User: The target is a lumazine-binding protein.

Target sequence: MRRSILFLFLLSLSLPAISQDKEMVTQTLNYYLDGGTNNDFETLKKAFHDNATMKYIGADGYTEVNAINFFKGIMKPGPKQNRETRITHLDIMGNAAHARLEIIYKDFAFIDYMNLLKVDGEWKIVSKIFYRDNRK

Starting nanobody, numbered sequentially: QVQLAETGGGLVQPGGARTLSCAASESFFINLTRGWYRQAPGKPRELVAEITKKGTIKYGDSLKGRFTISRDNAANTVNLQMNNLAPEDTALYYCNARIDIFGIRFNYWGQGTQVTVSS

In silico complex, binder last:
């Protein structure tokens, strides 16, 4: 009885620490996903490190832009976008994380691969690479 | 908030010249295709000139080589030199920057500057 109580106590102590980082990274990813869906630049901006980049292979090859500056230029307040979002993979180790996101529209989806770092106690996206999937 | 700002518009006599300038507020615009469009009253907006990041230039069909586009990445400006202006050049001139992402085009527009060629 005493060993079983001690075992349960040790198990309960480890679960909150694991879920805290998972909750924090998920919140950062939701700033990006929900900010985009709601056309809310100030919310989306919270997800990104100031130096974060987004990159893709376009018609003219490798393309790289600052993420915050790109979204600042294109986002305007408006009705909620008709899209579904998913976090399909999340891997956290120490102060580094990787996530795979799907942003699903009627006829296509964006697949985002995000790298995150914990900077001064806050999780920030530092890199987004992505591709358009037309098989929807 | 203004990200592209046009200057250089105004009244011009026929045969005159004018330089339009477009200043961008952020360095990220250096990586985009930049251009000038115009819209005369009652007409659709039409391409005047565009210049890619790599310096490839395209002009609109109606311009007969009278216009020259250039970009200065150090100043983050794009200029349109207009020579031998005629009344048909009277229009609202817009600075543009654009990026294509997987077949989706995103445009940034200035507020426009009026060029009026007196007849």
């Amino acid at each position: 009885m005493r060993r079983s109580i001690l075992f349960l106590f040790l198990l309960s102590l480890s679960l909150p620490a694991i879920s805290q980082d998972k909750e924090m990274v998920t919140q950062t990813l939701n700033y990006y996903l929900d900010g985009g869906t709601n056309n809310d630049f100030e919310t989306l901006k919270k997800a990104f490190h100031d130096n974060a980049t987004m990159k893709y292979i376009g018609a003219d090859g490798y393309t790289e832009v600052n993420a915050i500056n790109f979204f600042k230029g294109i986002m305007k307040p408006g009705p909620k976008q008709n899209r579904e979002t998913r976090i399909t993979h999340l891997d956290i180790m120490g102060n580094a994380a990787h996530a795979r996101l799907e942003i699903i529209y009627k006829d296509f989806a964006f697949i985002d691969y995000m790298n995150l770092l914990k900077v001064d106690g806050e999780w920030k996206i530092v890199s987004k690479i992505f591709y358009r999937d037309n098989r929807k | 908030q203004v990200q592209l700002a046009e200057t250089g518009g105004g009244l011009v006599q026929p045969g005159g010249a004018r330089t339009l300038s477009c200043a961008a507020s952020e360095s990220f615009f250096i990586n985009l295709t930049r251009g000038w469009y115009r819209q005369a009253p009652g007409k659709p907006r039409e391409l005047v000139a565009e210049i890619t990041k790599k310096g490839t230039i395209k002009y609109g069909d109606s311009l007969k080589g009278r216009f020259t586009i250039s970009r200065d990445n150090a100043a983050n400006t794009v200029n349109l030199q207009m020579n031998n202006l005629a009344p048909e050049d009277t229009a609202l001139y817009y600075c543009n920057a654009r990026i294509d992402i997987f077949g989706i085009r995103f445009n940034y527009w200035g507020q426009g500057t009026q060029v009026t060629v007196s007849s």

Advisor: Every structure and binding effect discussed here is computed rather than measured.

User: Can I order the binder with tyrosine in place of Gly103 and isoleucine in place of Phe106 and expect binding to hold?

Advisor: No, binding is predicted to drop. In CDR3, Gly103 grazes target Arg132, while Phe106 rests against target Phe70 and Ile74. The variant cannot be placed reliably. Reduced loop flexibility or lost aromatic packing could be responsible. The starting design remains the baseline, which changes only when a trial improves on it.

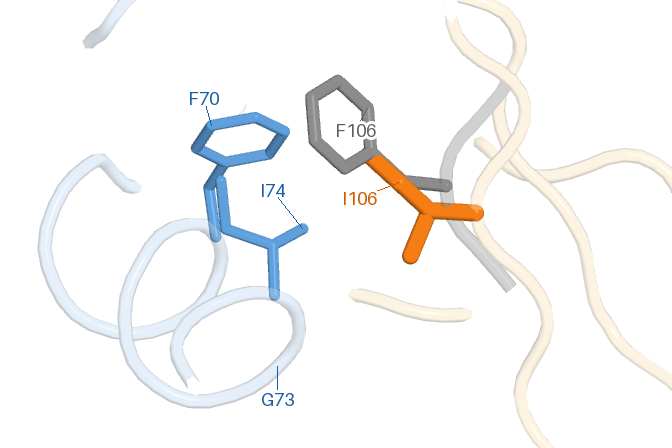
Isoleucine in place of Phe106 near target Phe70, Gly73 and Ile74, with the old side chain gray, the new one orange and target residues blue. The close-ups each come from a single predicted structure, whose polar contacts are dashed; only those that persist from model to model count as bonds in the text.

User: Should the variant with alanine in place of Ile101 bind any worse than the baseline?

Advisor: Yes, it is expected to bind worse. Ile101 in CDR3 nestles among target Tyr56, Phe70 and Phe130. No dependable pose emerges, but alanine is probably too short to fill that aromatic patch.

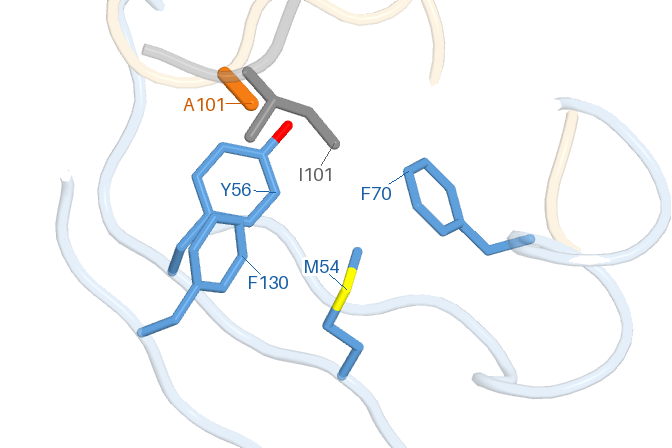
Alanine in place of Ile101, with target Met54, Tyr56, Phe70 and Phe130.

User: Explain what tyrosine in place of Ile101 does.

Advisor: It impairs predicted binding, and the pose is again uncertain. Since both a smaller and a larger residue fare worse, those target rings seem to need a hydrophobic partner of a particular size.

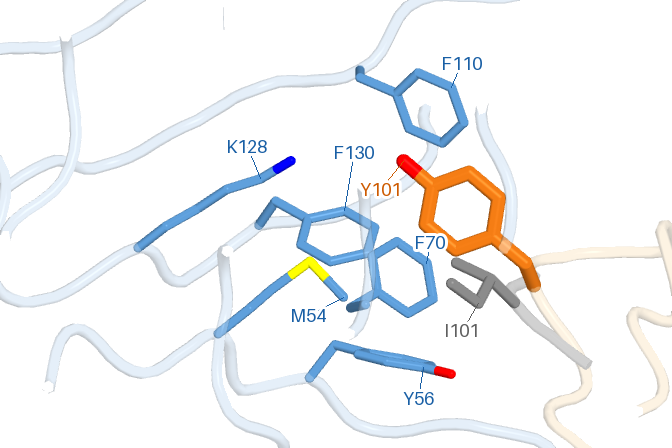
Tyrosine in place of Ile101, with target Tyr56, Phe70, Phe110 and Phe130.

User: With isoleucine in place of Phe28 and threonine in place of Tyr108, how well does it bind?

Advisor: Less well, according to the predictions. Phe28 in CDR1 lies against target Val65 and Asn69. Tyr108 in CDR3 touches target Gly73 and hydrogen-bonds to the backbone of target Phe70. The new contacts are unresolved, though either shorter side chain might fail to reach this helix.

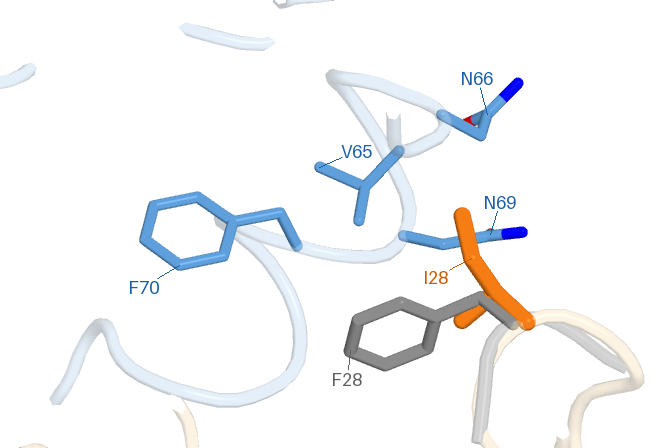
Isoleucine in place of Phe28, overlaid on the earlier pose, with target Val65, Asn69 and Phe70.

User: Is binding worse or better with arginine in place of Thr56 and tyrosine in place of Phe102?

Advisor: Better, as modelled, and both edits enter the baseline. In CDR2, Thr56 has no stable contact, whereas the longer, positive arginine forms a salt bridge with target Asp60. In CDR3, Tyr102 keeps phenylalanine's packing against target Tyr56, Phe130, Tyr131 and Arg132, and its backbone hydrogen bond to Arg132. It also reaches target Phe110 and hydrogen-bonds to the backbones of target Ile57 and Phe130, presumably through its hydroxyl. Elsewhere, binder Asn31 gains contact with target Val65, while binder Glu26 and Asp100 lose hydrogen bonds. Neither edit can take sole credit.

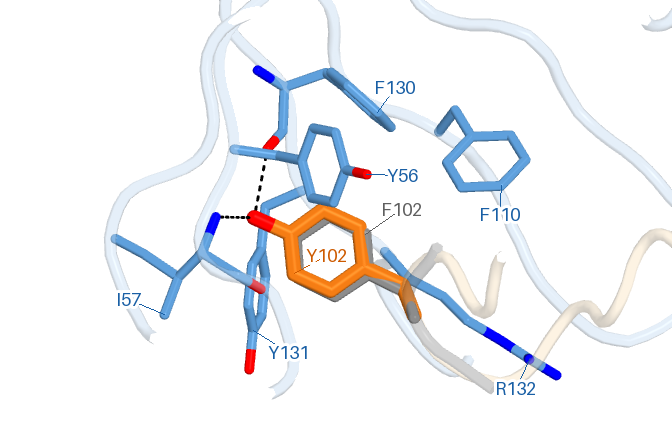
Tyrosine in place of Phe102, with target Tyr56, Ile57, Phe110 and Phe130 to Arg132.

User: Is binding lost or kept with lysine in place of Thr52 and serine in place of Ile99?

Advisor: Predicted binding declines sharply. Thr52 in CDR2 hydrogen-bonds to target Asp60, and Ile99 in CDR3 brushes target Tyr56 and Phe70. There is no trustworthy new pose, but lysine may be too long despite its complementary charge, or serine too small and polar.

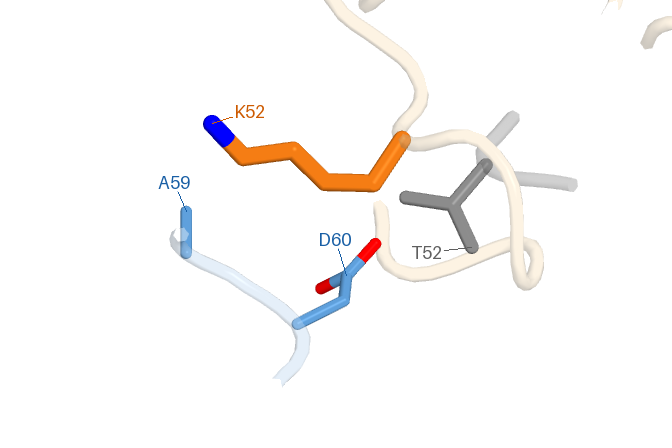
Lysine in place of Thr52, with target Ala59 and Asp60.

User: Can I safely order tyrosine in place of Phe28 with phenylalanine in place of Tyr102?

Advisor: No, expect binding to drop. Phe28 now covers target Asn69, Phe70, Gly73 and Ile74, but Tyr28 sits by target Val65 and Asn66 in a shifted pose. Phe102 loses the hydrogen bonds to target Ile57 and Phe130, and binder Arg56 loses its salt bridge. Either adding the first hydroxyl or removing the second could be costly.

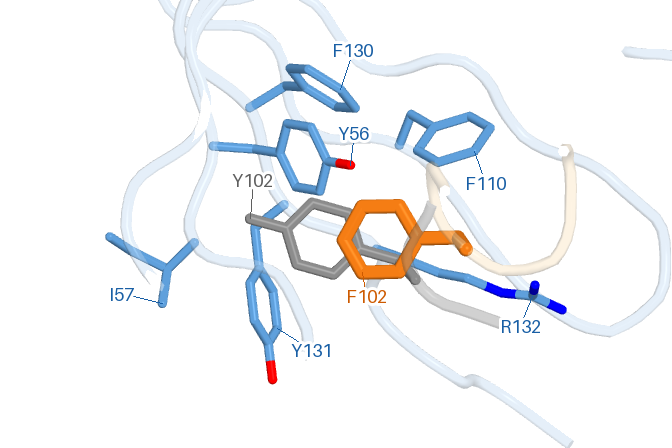
Phenylalanine in place of Tyr102, with target Tyr56, Ile57, Phe130 and Arg132.

User: How should histidine in place of Thr52 with tyrosine in place of Ile104 compare with the baseline?

Advisor: It is predicted to bind far worse. The edits replace a hydrogen-bond partner of target Asp60 and a CDR3 side chain lying against target Phe108 and Phe110. Either ring might crowd its site, though the variant's placement is unclear.

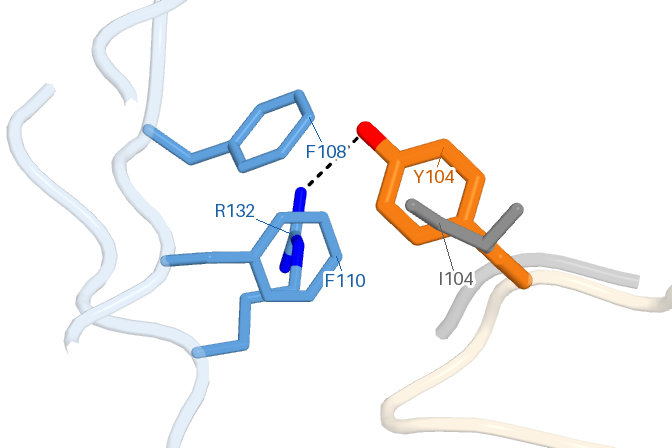
Tyrosine in place of Ile104, with target Phe108, Phe110 and Arg132.

User: Explain what isoleucine in place of Asn31 does.

Advisor: It greatly impairs modelled binding. Asn31 in CDR1 leans on target Val65, and the variant has no reliable pose. That contact does not explain the loss, since isoleucine should suit valine. Asparagine may help shape the loop.

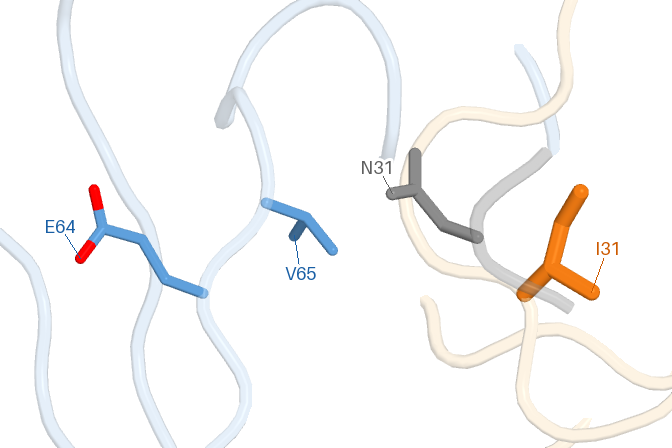
Isoleucine in place of Asn31, overlaid on the earlier pose, with target Glu64 and Val65.

User: With leucine in place of Ser27 and phenylalanine in place of Tyr102, how well does it bind?

Advisor: Less well than before, by prediction. Ser27 in CDR1 skims target Asn69, while leucine finds no lasting partner. Phe102 keeps most of the packing but gives up target Phe110 and the hydrogen bonds to target Ile57 and Phe130. The missing hydroxyl is a plausible cause, although leucine may contribute.

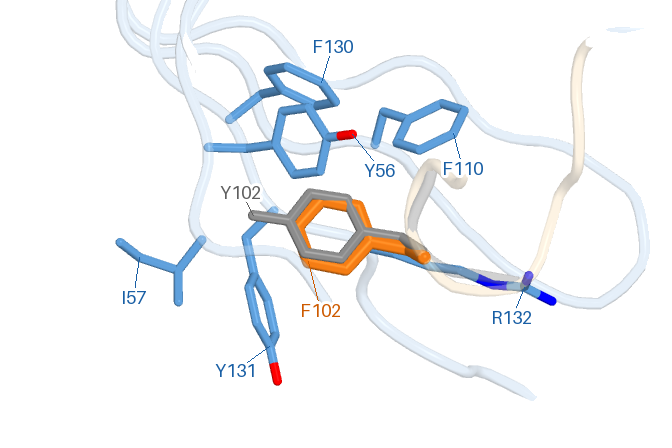
Phenylalanine in place of Tyr102, with target Ile57, Phe110 and Phe130.

User: Is binding worse or better with tyrosine in place of Arg56?

Advisor: Neither: computed binding is about the same, so arginine stays. Tyrosine makes no steady contact, but binder Lys54 takes over the salt bridge to target Asp60, which may compensate.

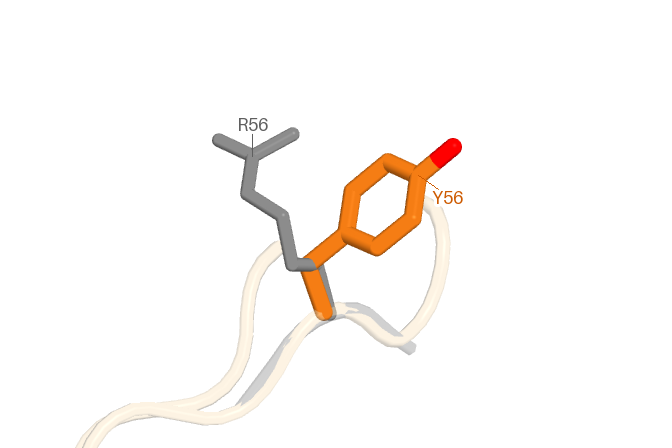
Tyrosine in place of Arg56, with the old binder overlaid on the new pose and no target residue close enough to draw.

User: Is binding lost or kept with histidine in place of Phe28?

Advisor: Binding is expected to decline. Histidine touches target Val65 and Asn69, leaving Phe70, Gly73 and Ile74, and binder Tyr108 loses hydrogen bonds to that helix. A smaller, more polar ring seems less suited to this hydrophobic surface.

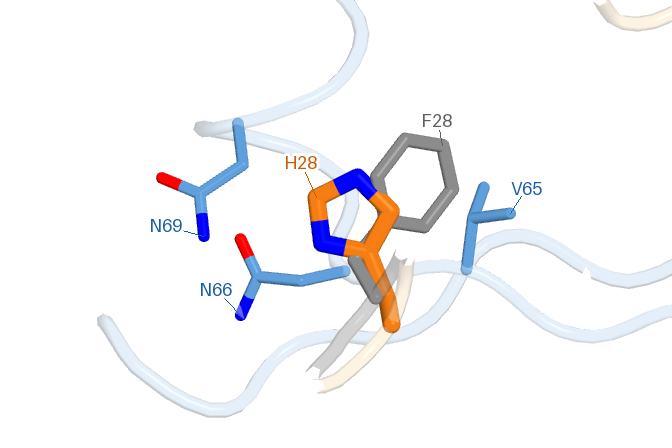
Histidine in place of Phe28, with the old binder overlaid on the new pose, near target Val65, Asn66 and Asn69.

User: Can I order leucine in place of Ile101 with phenylalanine in place of Tyr102 and keep binding?

Advisor: No, predicted binding drops. Leucine retains target Tyr56 and Phe130 but misses Phe70, while Phe102 loses target Tyr56, Phe110 and the side-chain hydrogen bonds. Altered branching, the absent hydroxyl or both may matter.

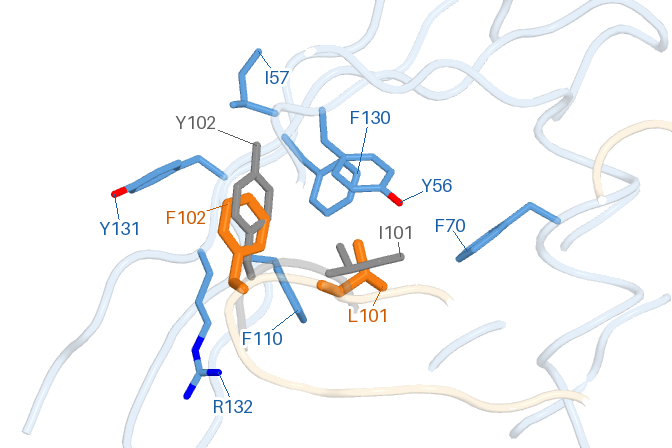
Leucine in place of Ile101 and phenylalanine in place of Tyr102, with target Tyr56, Phe70, Phe110 and Phe130.

User: Should serine in place of Phe28 bind any worse than the baseline?

Advisor: Yes, worse in the predictions. Serine contacts only target Val65, abandoning the helix. The pose shifts, and binder Tyr102 and Tyr108 lose hydrogen bonds to target Ile57 and Gly73, respectively. This suggests that the phenyl ring helps seat the whole binder.

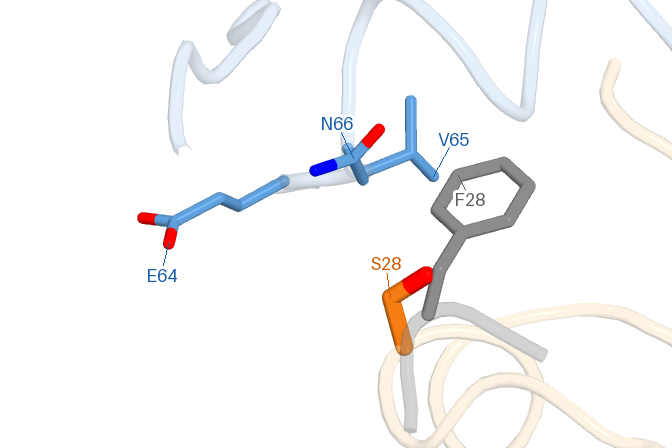
Serine in place of Phe28, with the old binder overlaid on the new pose, near target Glu64, Val65 and Asn66.

User: Explain what leucine in place of Ile99 does.

Advisor: It greatly enhances predicted binding and joins the baseline. Isoleucine only brushes target Tyr56 and Phe70, whereas leucine settles against both. Branching farther from the backbone probably puts the same hydrophobic bulk within reach of the rings. The backbones of binder Lys53 and Lys54 also gain hydrogen bonds to target Asp60, although binder Ile104 leaves target Phe108 and binder Tyr108 leaves target Ile74.

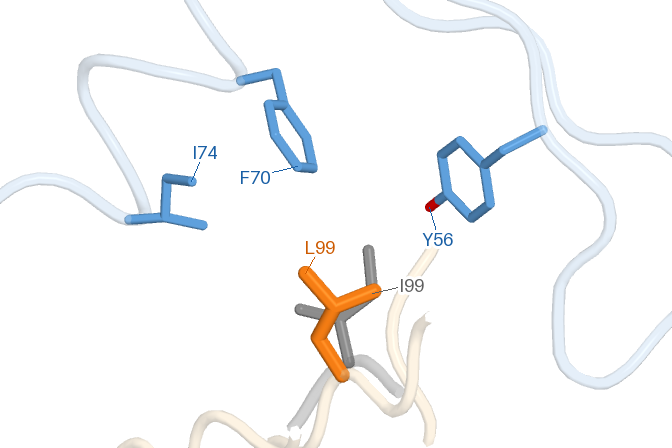
Leucine in place of Ile99, with target Tyr56, Phe70 and Ile74.

User: With aspartate in place of Asn107, how well does it bind?

Advisor: Far less well, as computed. Asn107 in CDR3 has no persistent contact, while aspartate just reaches target Gly73 and Ile74, and binder Phe28 withdraws from both. A negative charge may be unwelcome beside that nonpolar patch, but the contacts hardly explain so large a loss.

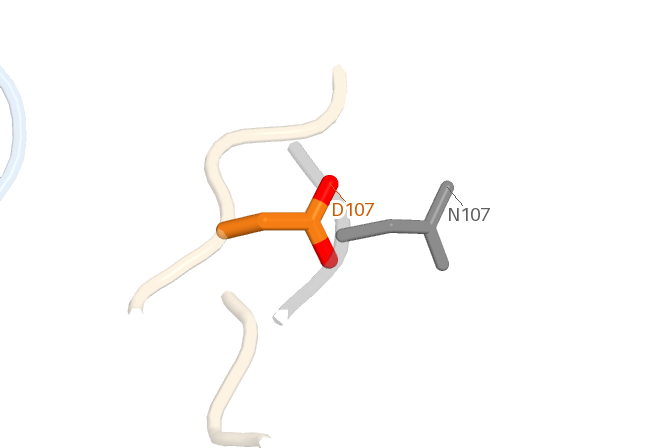
Aspartate in place of Asn107, with no target residue near enough to draw.

User: Is binding worse or better with isoleucine in place of Phe28 and histidine in place of Asn31?

Advisor: Worse, the predictions say. Ile28 keeps target Phe70 and Gly73 and adds Val65 and Asn69, but loses Ile74. His31 touches target Val65 as asparagine does. Binder Phe106 also leaves target Ile74, and binder Tyr108 loses its hydrogen bond to target Gly73. Poorer coverage of the helix may be the cause, through either edit.

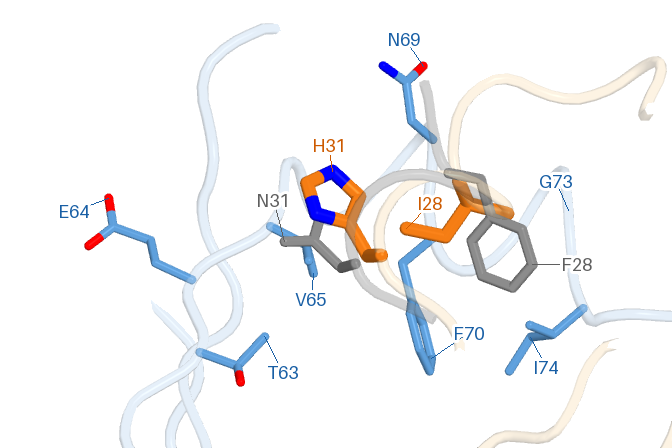
Isoleucine in place of Phe28 and histidine in place of Asn31, with target Val65, Asn69, Phe70, Gly73 and Ile74.

User: Which design is best overall, and what does this target want?

Advisor: The best has arginine in place of Thr56, leucine in place of Ile99 and tyrosine in place of Phe102. It is predicted to bind far better than the start, with moderate confidence in its interface.

Final sequence: QVQLAETGGGLVQPGGARTLSCAASESFFINLTRGWYRQAPGKPRELVAEITKKGRIKYGDSLKGRFTISRDNAANTVNLQMNNLAPEDTALYYCNARLDIYGIRFNYWGQGTQVTVSS

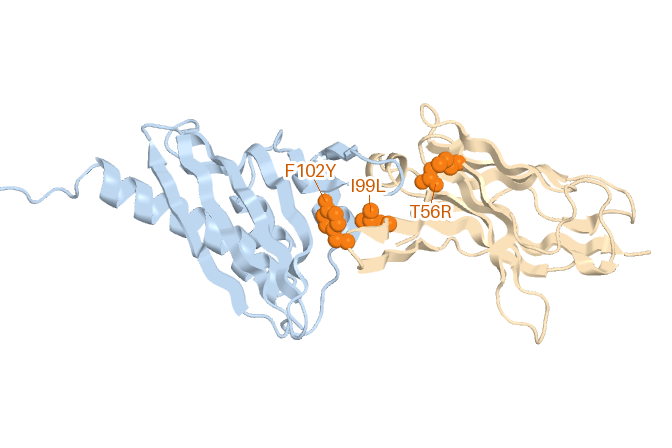
The final complex, with the target pale blue, the binder pale orange and the changed side chains as orange spheres.

The predictions favor closely fitted hydrophobic side chains against the target's aromatic rings: leucine at binder position 99 and isoleucine at 101. On evidence from paired edits, they also favor Ile104 and a tyrosine at 102, whose hydroxyl can reach the target's backbone. The target's helix is best served by binder Phe28, probably supported by Phe106 and Tyr108. Target Asp60 appears to suit polar CDR2 partners, namely Thr52 and a nearby positive charge, which need not come from Arg56.

On the binder, the predictions argue against alanine or tyrosine at 101, smaller polar residues at 28, isoleucine at 31 and aspartate at 107.